The target is a cystatin domain-containing protein from Clupeoidei.

Target sequence: MALWVTMLLTLLSVCQIAPGEGAVEEKKMGGWNPLDPESQQVQEVAKEAVDRFSMKANSPNYFRLVHVTSASAQVTNAIHYKIIATIGETKCSKSEHVDLKKCEMGKERKQCDFEVTYSLNSVKPQVKSRCR

Starting binder sequence: DKMLERMLEVFSTSFLENYIEFIELEEKKEEEGGEDEEIEEMMRTAIKYIRLDLKNIFRVIELLEKEQ

Computed backbone of the complex, before any changes:
């Protein structure tokens, strides 16, 4: 009983969130479509990608998302994102448990291309990063 | 669970957008006398991705039910 109510409410929320009646945009079915860089969807995916990069980086400090320049998504049997973003090294050490939102930013910046894939065959999204 | 819920939202939005596109193409085909090969190919593409979106949605729902 509760699962049906939850699914119905989820479907209604999607309908309320995505009404674009009268808005004519060129969409490519199965292709790459642009997303608003400031949307919650893009911001959350970008933060996931930055967290993954941060944990693998040789720096002793955490990195944090600074700005998303552009984002696009492709929907097939998986959800693929391409995100171009600027990240910054924080002054907070990985050896400390800190709230990244409160960390002071250093001066180092990197421009990154992230490719993030959400697949039903995997528990976690796959993240590829190319930063310079 | 948070990942699956995000995926359900994205696939559902994709389904709605592709379905609306199919309806708009069907209306455009009728206005042009039903003889436009480009429109018919676009309609076949829409159906392909609508079917894929539905498959993905049902798979996500199945996975969410197993988590209970």
């Amino acid at each position: 009983m509760a699962l049906w109510v939850t699914m119905l409410l989820t479907l209604l929320s999607v309908c309320q969130i995505a009404p674009g009646e009268g808005a004519v945009e060129e969409k490519k079915m199965g292709g790459w479509n642009p997303l608003d860089p400031e949307s919650q969807q893009v911001q959350e995916v970008a933060k996931e990608a930055v967290d993954r990069f941060s944990m693998k980086a040789n720096s002793p400090n955490y990195f944090r998302l600074v700005h998303v320049t552009s984002a696009s998504a492709q929907v097939t049997n998986a959800i693929h994102y391409k995100i171009i973003a600027t990240i910054g090294e924080t002054k907070c050490s990985k050896s400390e448990h800190v709230d990244l939102k409160k960390c002071e930013m250093g001066k180092e910046r990197k421009q990154c291309d992230f490719e993030v894939t959400y697949s039903l065959n995997s528990v976690k999204p796959q993240v590829k990063s190319r930063c310079r | 669970d948070k990942m699956l819920e995000r995926m359900l939202e994205v696939f559902s939005t994709s389904f709605l957008e592709n379905y609306i596109e199919f309806i708009e193409l069907e209306e455009k085909k009728e206005e042009e006398g039903g003889e436009d090969e480009e429109i018919e190919e676009m309609m076949r593409t829409a159906i392909k991705y609508i079917r894929l979106d539905l498959k993905n949605i049902f798979r996500v729902i199945e996975l969410l039910e197993k988590e209970q």

All structures and binding outcomes here are computed, and however plausible they look, none has been measured.

Problem. Would you expect M7R, E17Q and L52Y to loosen the starting binder's hold on the target?

Solution. Yes, the predicted hold is far looser. In the binder's first helix, Met7 rests against target Ile79, Tyr118, Ser119 and Leu120. Arginine gains backbone hydrogen bonds but leaves Leu120, and a charge may suit this greasy patch poorly. Gln17 stays peripheral, and Tyr52 keeps leucine's contacts with target Thr76 and Asn77. The start remains the working design.

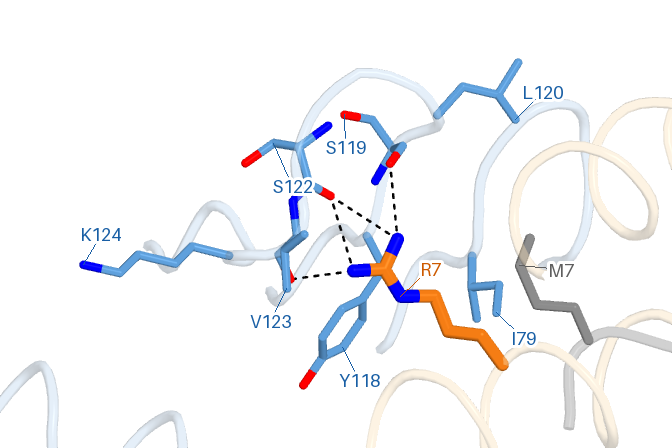
M7R near target Ile79, Tyr118 and Leu120, with the old side chain gray, the new one orange and target residues blue. These views use one predicted model apiece and draw its polar contacts as dashes; the text follows the consensus of the predictions, so the two can differ.

Problem. Report the expected binding outcome of M3A, E9R and F11M relative to the working design.

Solution. Binding is likely much impaired. Binder Met3 lies against target Tyr118, Val123 and Lys124, whereas alanine only grazes Tyr118. Replacing Phe11 with methionine keeps target Ile79 and adds Leu120 but gives up Val75. Arg9 finds no lasting partner. Lost nonpolar surface is a plausible cause.

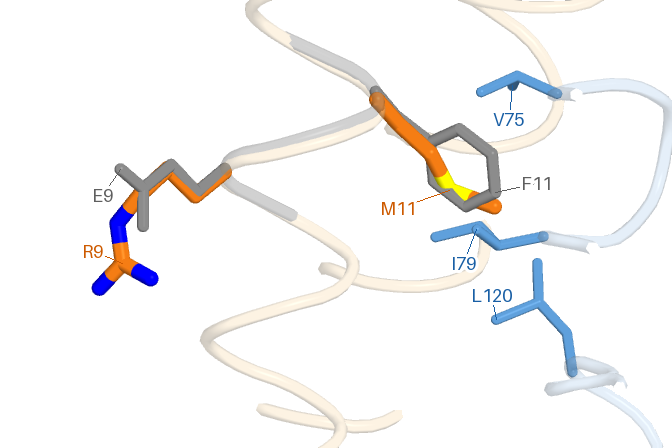
F11M and E9R, with target Val75, Ile79 and Leu120.

Problem. How do F11L and Y49F alter binding?

Solution. They erode predicted binding severely, leaving no reliable placement for the binder. Its Phe11 had covered target Val75 and Ile79, while Tyr49, in the second helix, had met target Met29 and Gly30. Both changes look conservative, but one removes a ring and the other a hydroxyl, and either could matter.

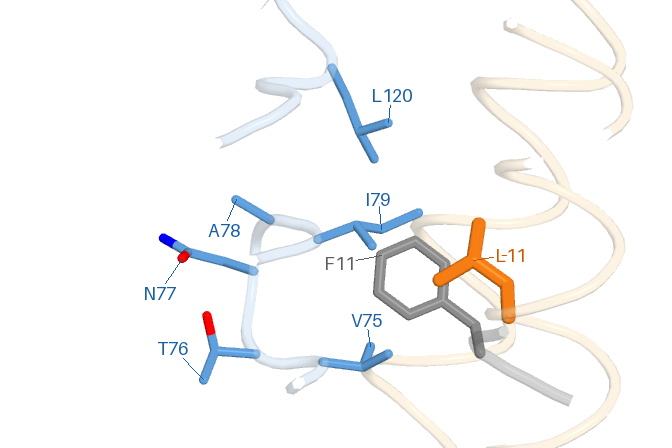
F11L beside target Val75, Ile79 and Leu120.

Problem. In which direction do M3F, Y49R and I61A push binding?

Solution. Sharply downward, by prediction. Phe3 touches more of the target's Tyr118 to Pro125 stretch than methionine does, but Arg49 loses target Met29 and Gly30, and Ala61 loses target Met7. The binder shifts, and its Glu21, Thr45 and Ala46 also leave Met29, a loss that may outweigh the local gain.

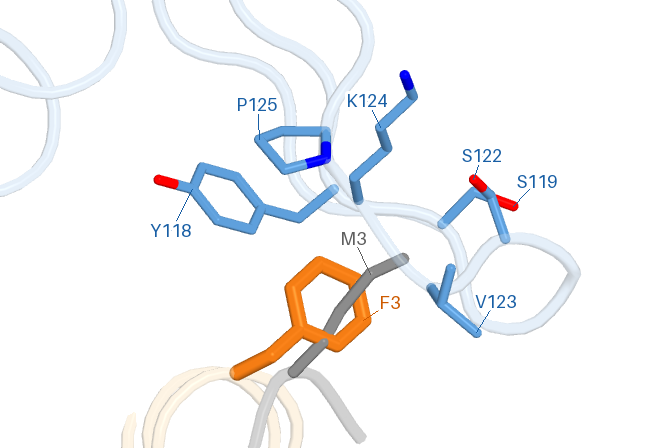
M3F among target Tyr118, Val123, Lys124 and Pro125.

Problem. Frankly, are M3R and S14D bad news for binding?

Solution. No, predicted binding rises. Arg3 keeps methionine's packing on target Tyr118 and Val123 and adds hydrogen bonds to the backbone of Ser122 and Val123. Asp14 stays against target Val75, as serine did, and forms a salt bridge with Lys27. Binder Lys2 also pairs with target Glu44. Both changes add polar partners while preserving most packing, so either may be responsible. This mutant becomes the working design.

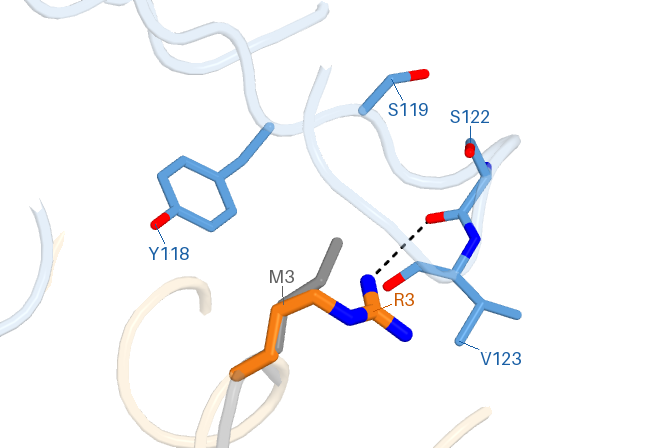
M3R beside target Tyr118, Ser122 and Val123.

Problem. Would you expect N18F and E21M to weaken the binder's grip?

Solution. Yes, the modelled grip is much weaker. Both first-helix positions already touch target Met29, and both new side chains also reach Lys27. Elsewhere, binder Ala46 loses Met29, Leu52 loses target Asn77, and the Lys2 salt bridge opens. The bulky ring may disturb the fit, though the contacts do not settle this.

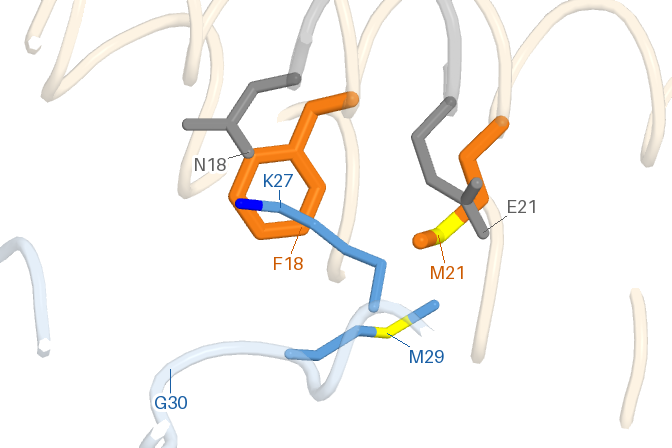
N18F and E21M beside target Lys27, Met29 and Gly30.

Problem. How should N18V, Y49T and L52S compare with the working design?

Solution. Binding is likely impaired. Val18 adds target Lys27 to its Met29 contact, but Thr49 barely reaches target Met29 and Gly30, and Ser52 only brushes Thr76 and Asn77. The shorter side chains probably leave these two target loops poorly covered.

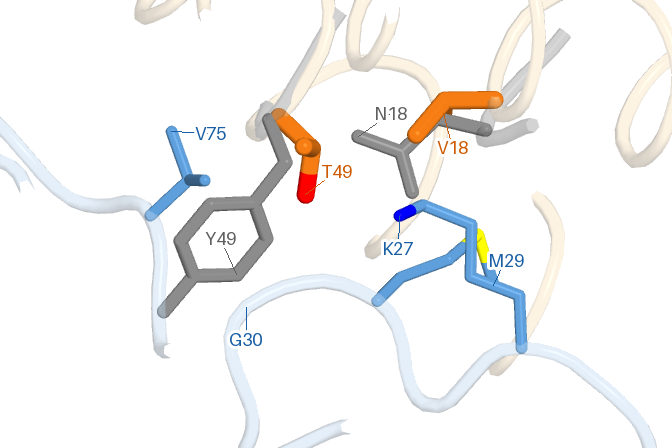
Y49T and N18V near target Lys27, Met29, Gly30 and Val75.

Problem. What do Y19I and V60I do to binding?

Solution. They leave predicted binding about as is. Binder position 19 has no stable target contact before or after, and Ile60 meets target Leu120 just as valine does. Binder Leu52 and Asn56 lose their contacts with target Thr76, perhaps offset by new packing elsewhere. The working design is retained.

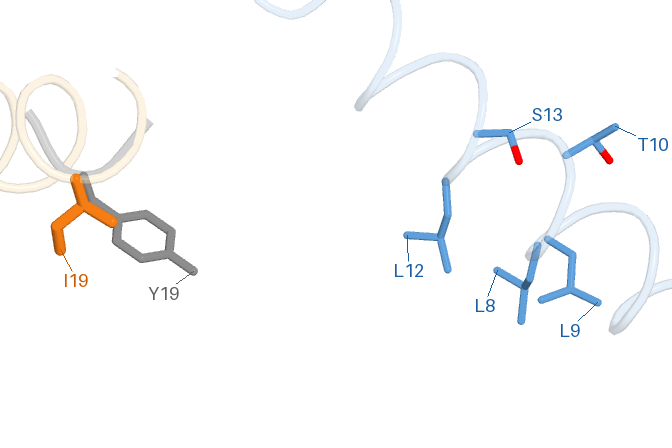
Y19I with target Leu8, Leu9 and Leu12.

Problem. Which way do F11V, Y19V and Y49H move binding?

Solution. Steeply downward in the prediction, with no trustworthy complex. Binder Tyr19 had no lasting contact, so suspicion falls on the other two changes. Valine has less reach than phenylalanine toward target Val75 and Ile79, and histidine offers target Met29 a smaller, more polar ring than tyrosine.

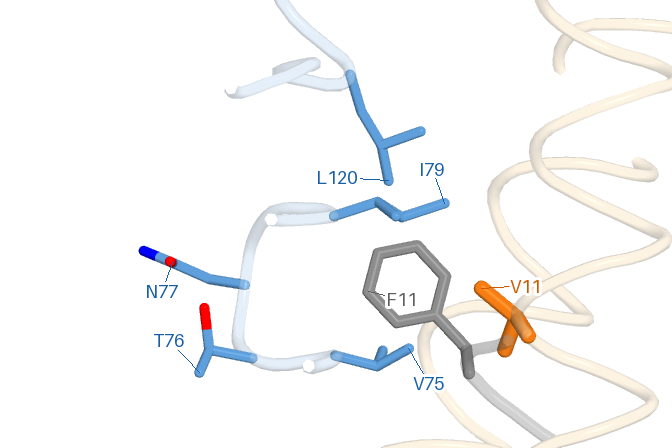
F11V beside target Val75, Ile79 and Leu120.

Problem. Do E26T, E27N and A46M spell trouble for binding?

Solution. Yes, predicted binding suffers badly. Binder positions 26 and 27 stay clear of the target. Met46 touches target Met29 as alanine does, but neighbouring Thr45 loses that contact. The longer side chain may crowd the site, or removing two glutamates may destabilize the first helix.

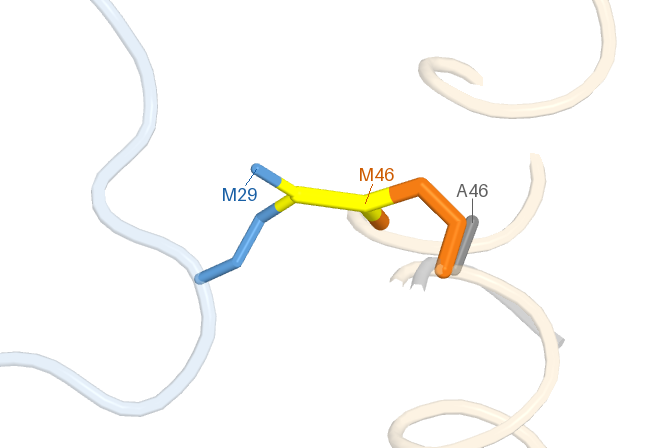
A46M beside target Met29.

Problem. Would you expect R3F and R6L to loosen the hold?

Solution. Yes, drastically, and the prediction finds no convincing pose. Binder Arg3 had hydrogen-bonded to the backbone of target Ser122 and Val123. Arg6 had paired with target Glu44, packed against Val45 and hydrogen-bonded to Tyr118. Neither nonpolar replacement can supply those polar bonds, which probably explains the loss.

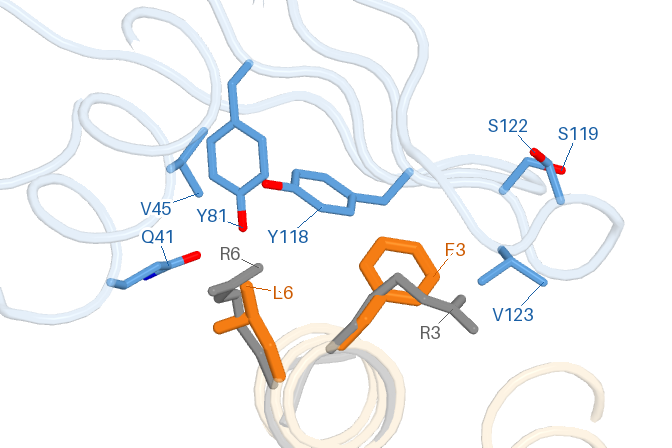
R3F and R6L near target Val45, Tyr118, Ser122 and Val123.

Problem. Report the expected effect of D14Y and I23T.

Solution. Binding is likely far poorer. Tyr14 still touches target Val75 but cannot keep aspartate's salt bridge to Lys27. The binder moves, and its Glu17 loses a bridge to the same lysine, although Asn18 gains a hydrogen bond there. Position 23 makes no lasting contact either way, which points toward the lost charge pairing.

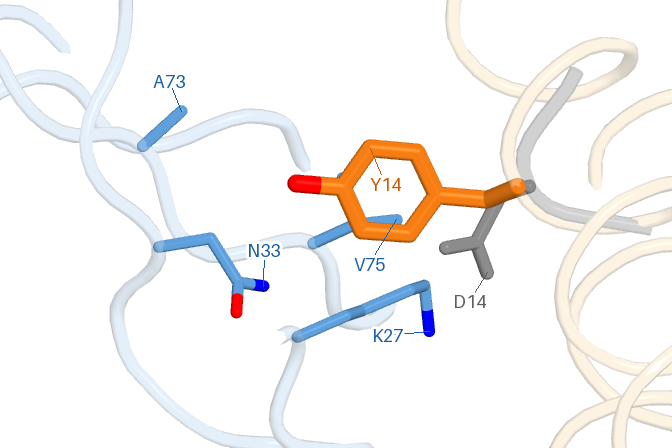
D14Y beside target Lys27 and Val75.

Problem. Briefly, how do R6K, V10T and Y19I affect binding?

Solution. They greatly erode computed binding, and the binder shifts. Lys6 keeps the charge but exchanges target Glu44, Val45 and Tyr118 for Leu120. Thr10, though shaped like valine, is more polar and leaves target Ile79. Ile19 only grazes target Leu8 and was tolerated earlier, making the first two changes likelier causes.

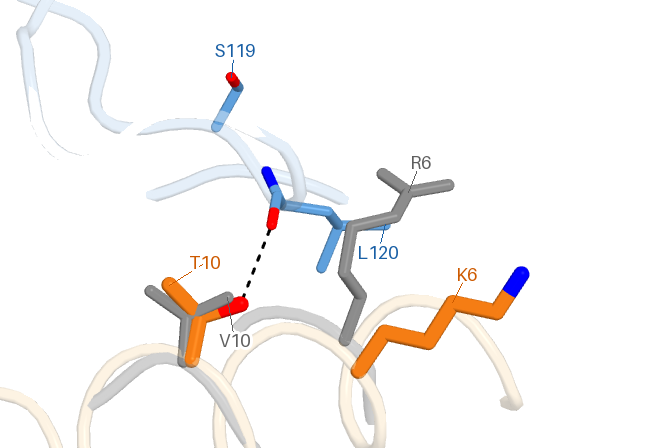
R6K and V10T with target Ser119 and Leu120.

Problem. In which direction do F11V, F22Q and N56S send binding?

Solution. Far downward, with no credible pose predicted. The binder again lacks the ring that covers target Val75 and Ile79. Serine may also be too short to copy Asn56's hydrogen bond to the target Thr76 backbone. Phe22 had no steady target contact but could support the binder's own fold.

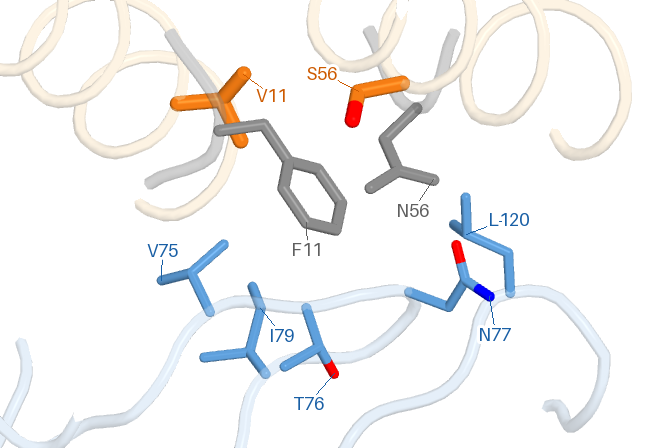
F11V and N56S near target Val75, Thr76 and Ile79.

Problem. Are R3Q, Y19L and L52I bad news for binding?

Solution. No, the predicted news is neutral. Gln3 packs less on target Val123 but preserves arginine's Tyr118 contact and backbone hydrogen bonds, suggesting that positive charge is dispensable here. Leu19 stays off the interface, and Ile52 loosens from target Thr76 and Asn77 without evident cost. The working design stays.

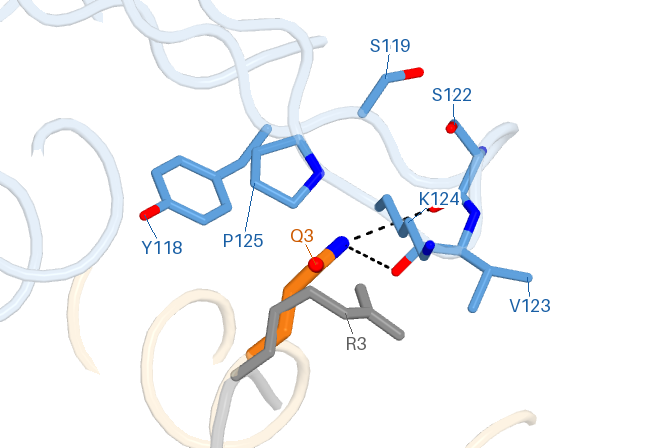
R3Q beside target Tyr118, Ser122 and Val123.

Problem. Would you expect D1S, E21M and R59K to slacken the binder's hold?

Solution. No, the predicted hold tightens. Glu21 touches only target Met29, whereas methionine spans Val24, Lys27 and Met29, and binder Glu24 now meets target Val24 too. Ser1 makes no steady contact, and Lys59 keeps arginine's place on target Leu120. Broader nonpolar packing may explain the gain, which comes despite binder Lys2 and Arg6 releasing target Glu44. E21M fared badly alongside N18F, so its value seems to depend on its companions. This mutant becomes the working design.

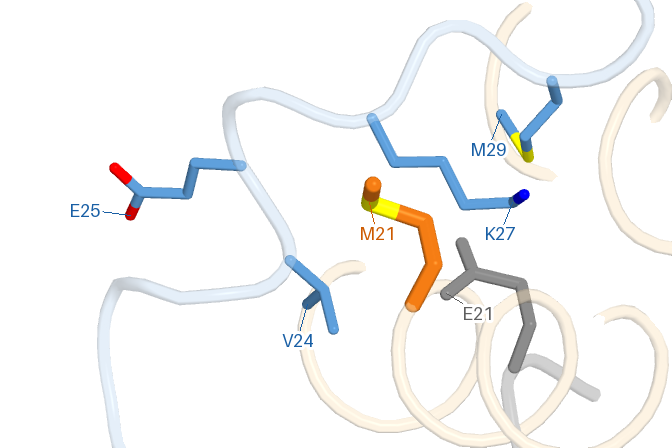
E21M among target Val24, Lys27 and Met29.

Problem. What binding outcome is expected from F11A and I20V?

Solution. Binding is likely severely impaired, and the complex cannot be placed with confidence. In the working design, Phe11 contacts target Val75, Ala78, Ile79 and Leu120, a surface that alanine's methyl group cannot cover. Shortening Ile20 may also reduce its contact with target Val24.

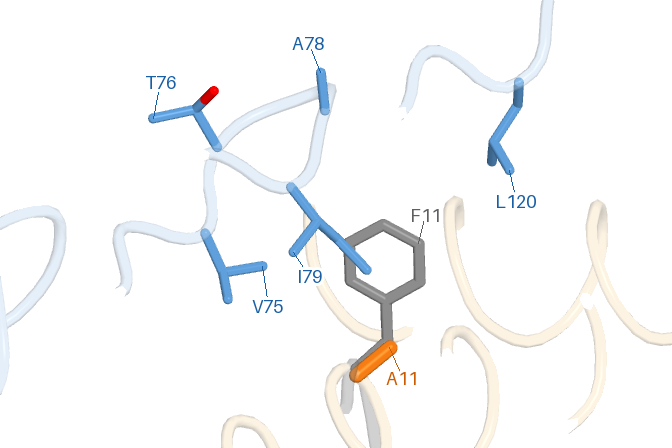
F11A beside target Val75, Ala78, Ile79 and Leu120.

The best design overall carries D1S, M3R, S14D, E21M and R59K. It has a confidently modelled interface and is predicted to bind far better than the start.

Final binder sequence: SKRLERMLEVFSTDFLENYIMFIELEEKKEEEGGEDEEIEEMMRTAIKYIRLDLKNIFKVIELLEKEQ

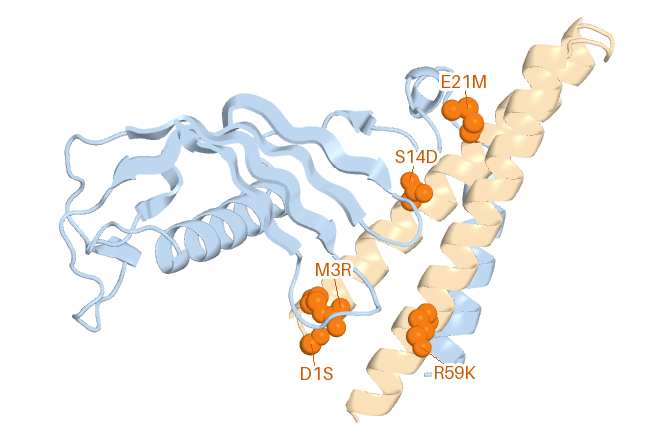
The final complex, with the target pale blue, the binder pale orange and side chains that differ from the start as orange spheres.

The predictions favor a nonpolar core, with binder Met7, Val10 and Phe11 covering target Val75, Ile79, Tyr118 and Leu120, and Val60 and Leu63 adding to the cover of Leu120. Every mutant lacking Phe11 fares far worse, though each carries other changes too. A second patch, around target Met29, favors Tyr49, a small residue at binder position 46, and Met21 with Asn18 left in place.

Around these patches, the predictions favor well-matched polar groups. Binder position 3 suits arginine or glutamine, which hydrogen-bond to the target backbone at Ser122 and Val123. Position 6 suits arginine, which in the final design bonds to target Tyr118 and Glu48. Acidic side chains at positions 14 and 17 pair with target Lys27.

The changes to avoid, on this computed evidence, are shrinking Phe11, replacing Tyr49 or Arg6, putting polar groups at binder positions 7 and 10, and adding bulk at 14, 18 or 46. Extra contacts at one residue seem to count for little when the rest of the interface slips.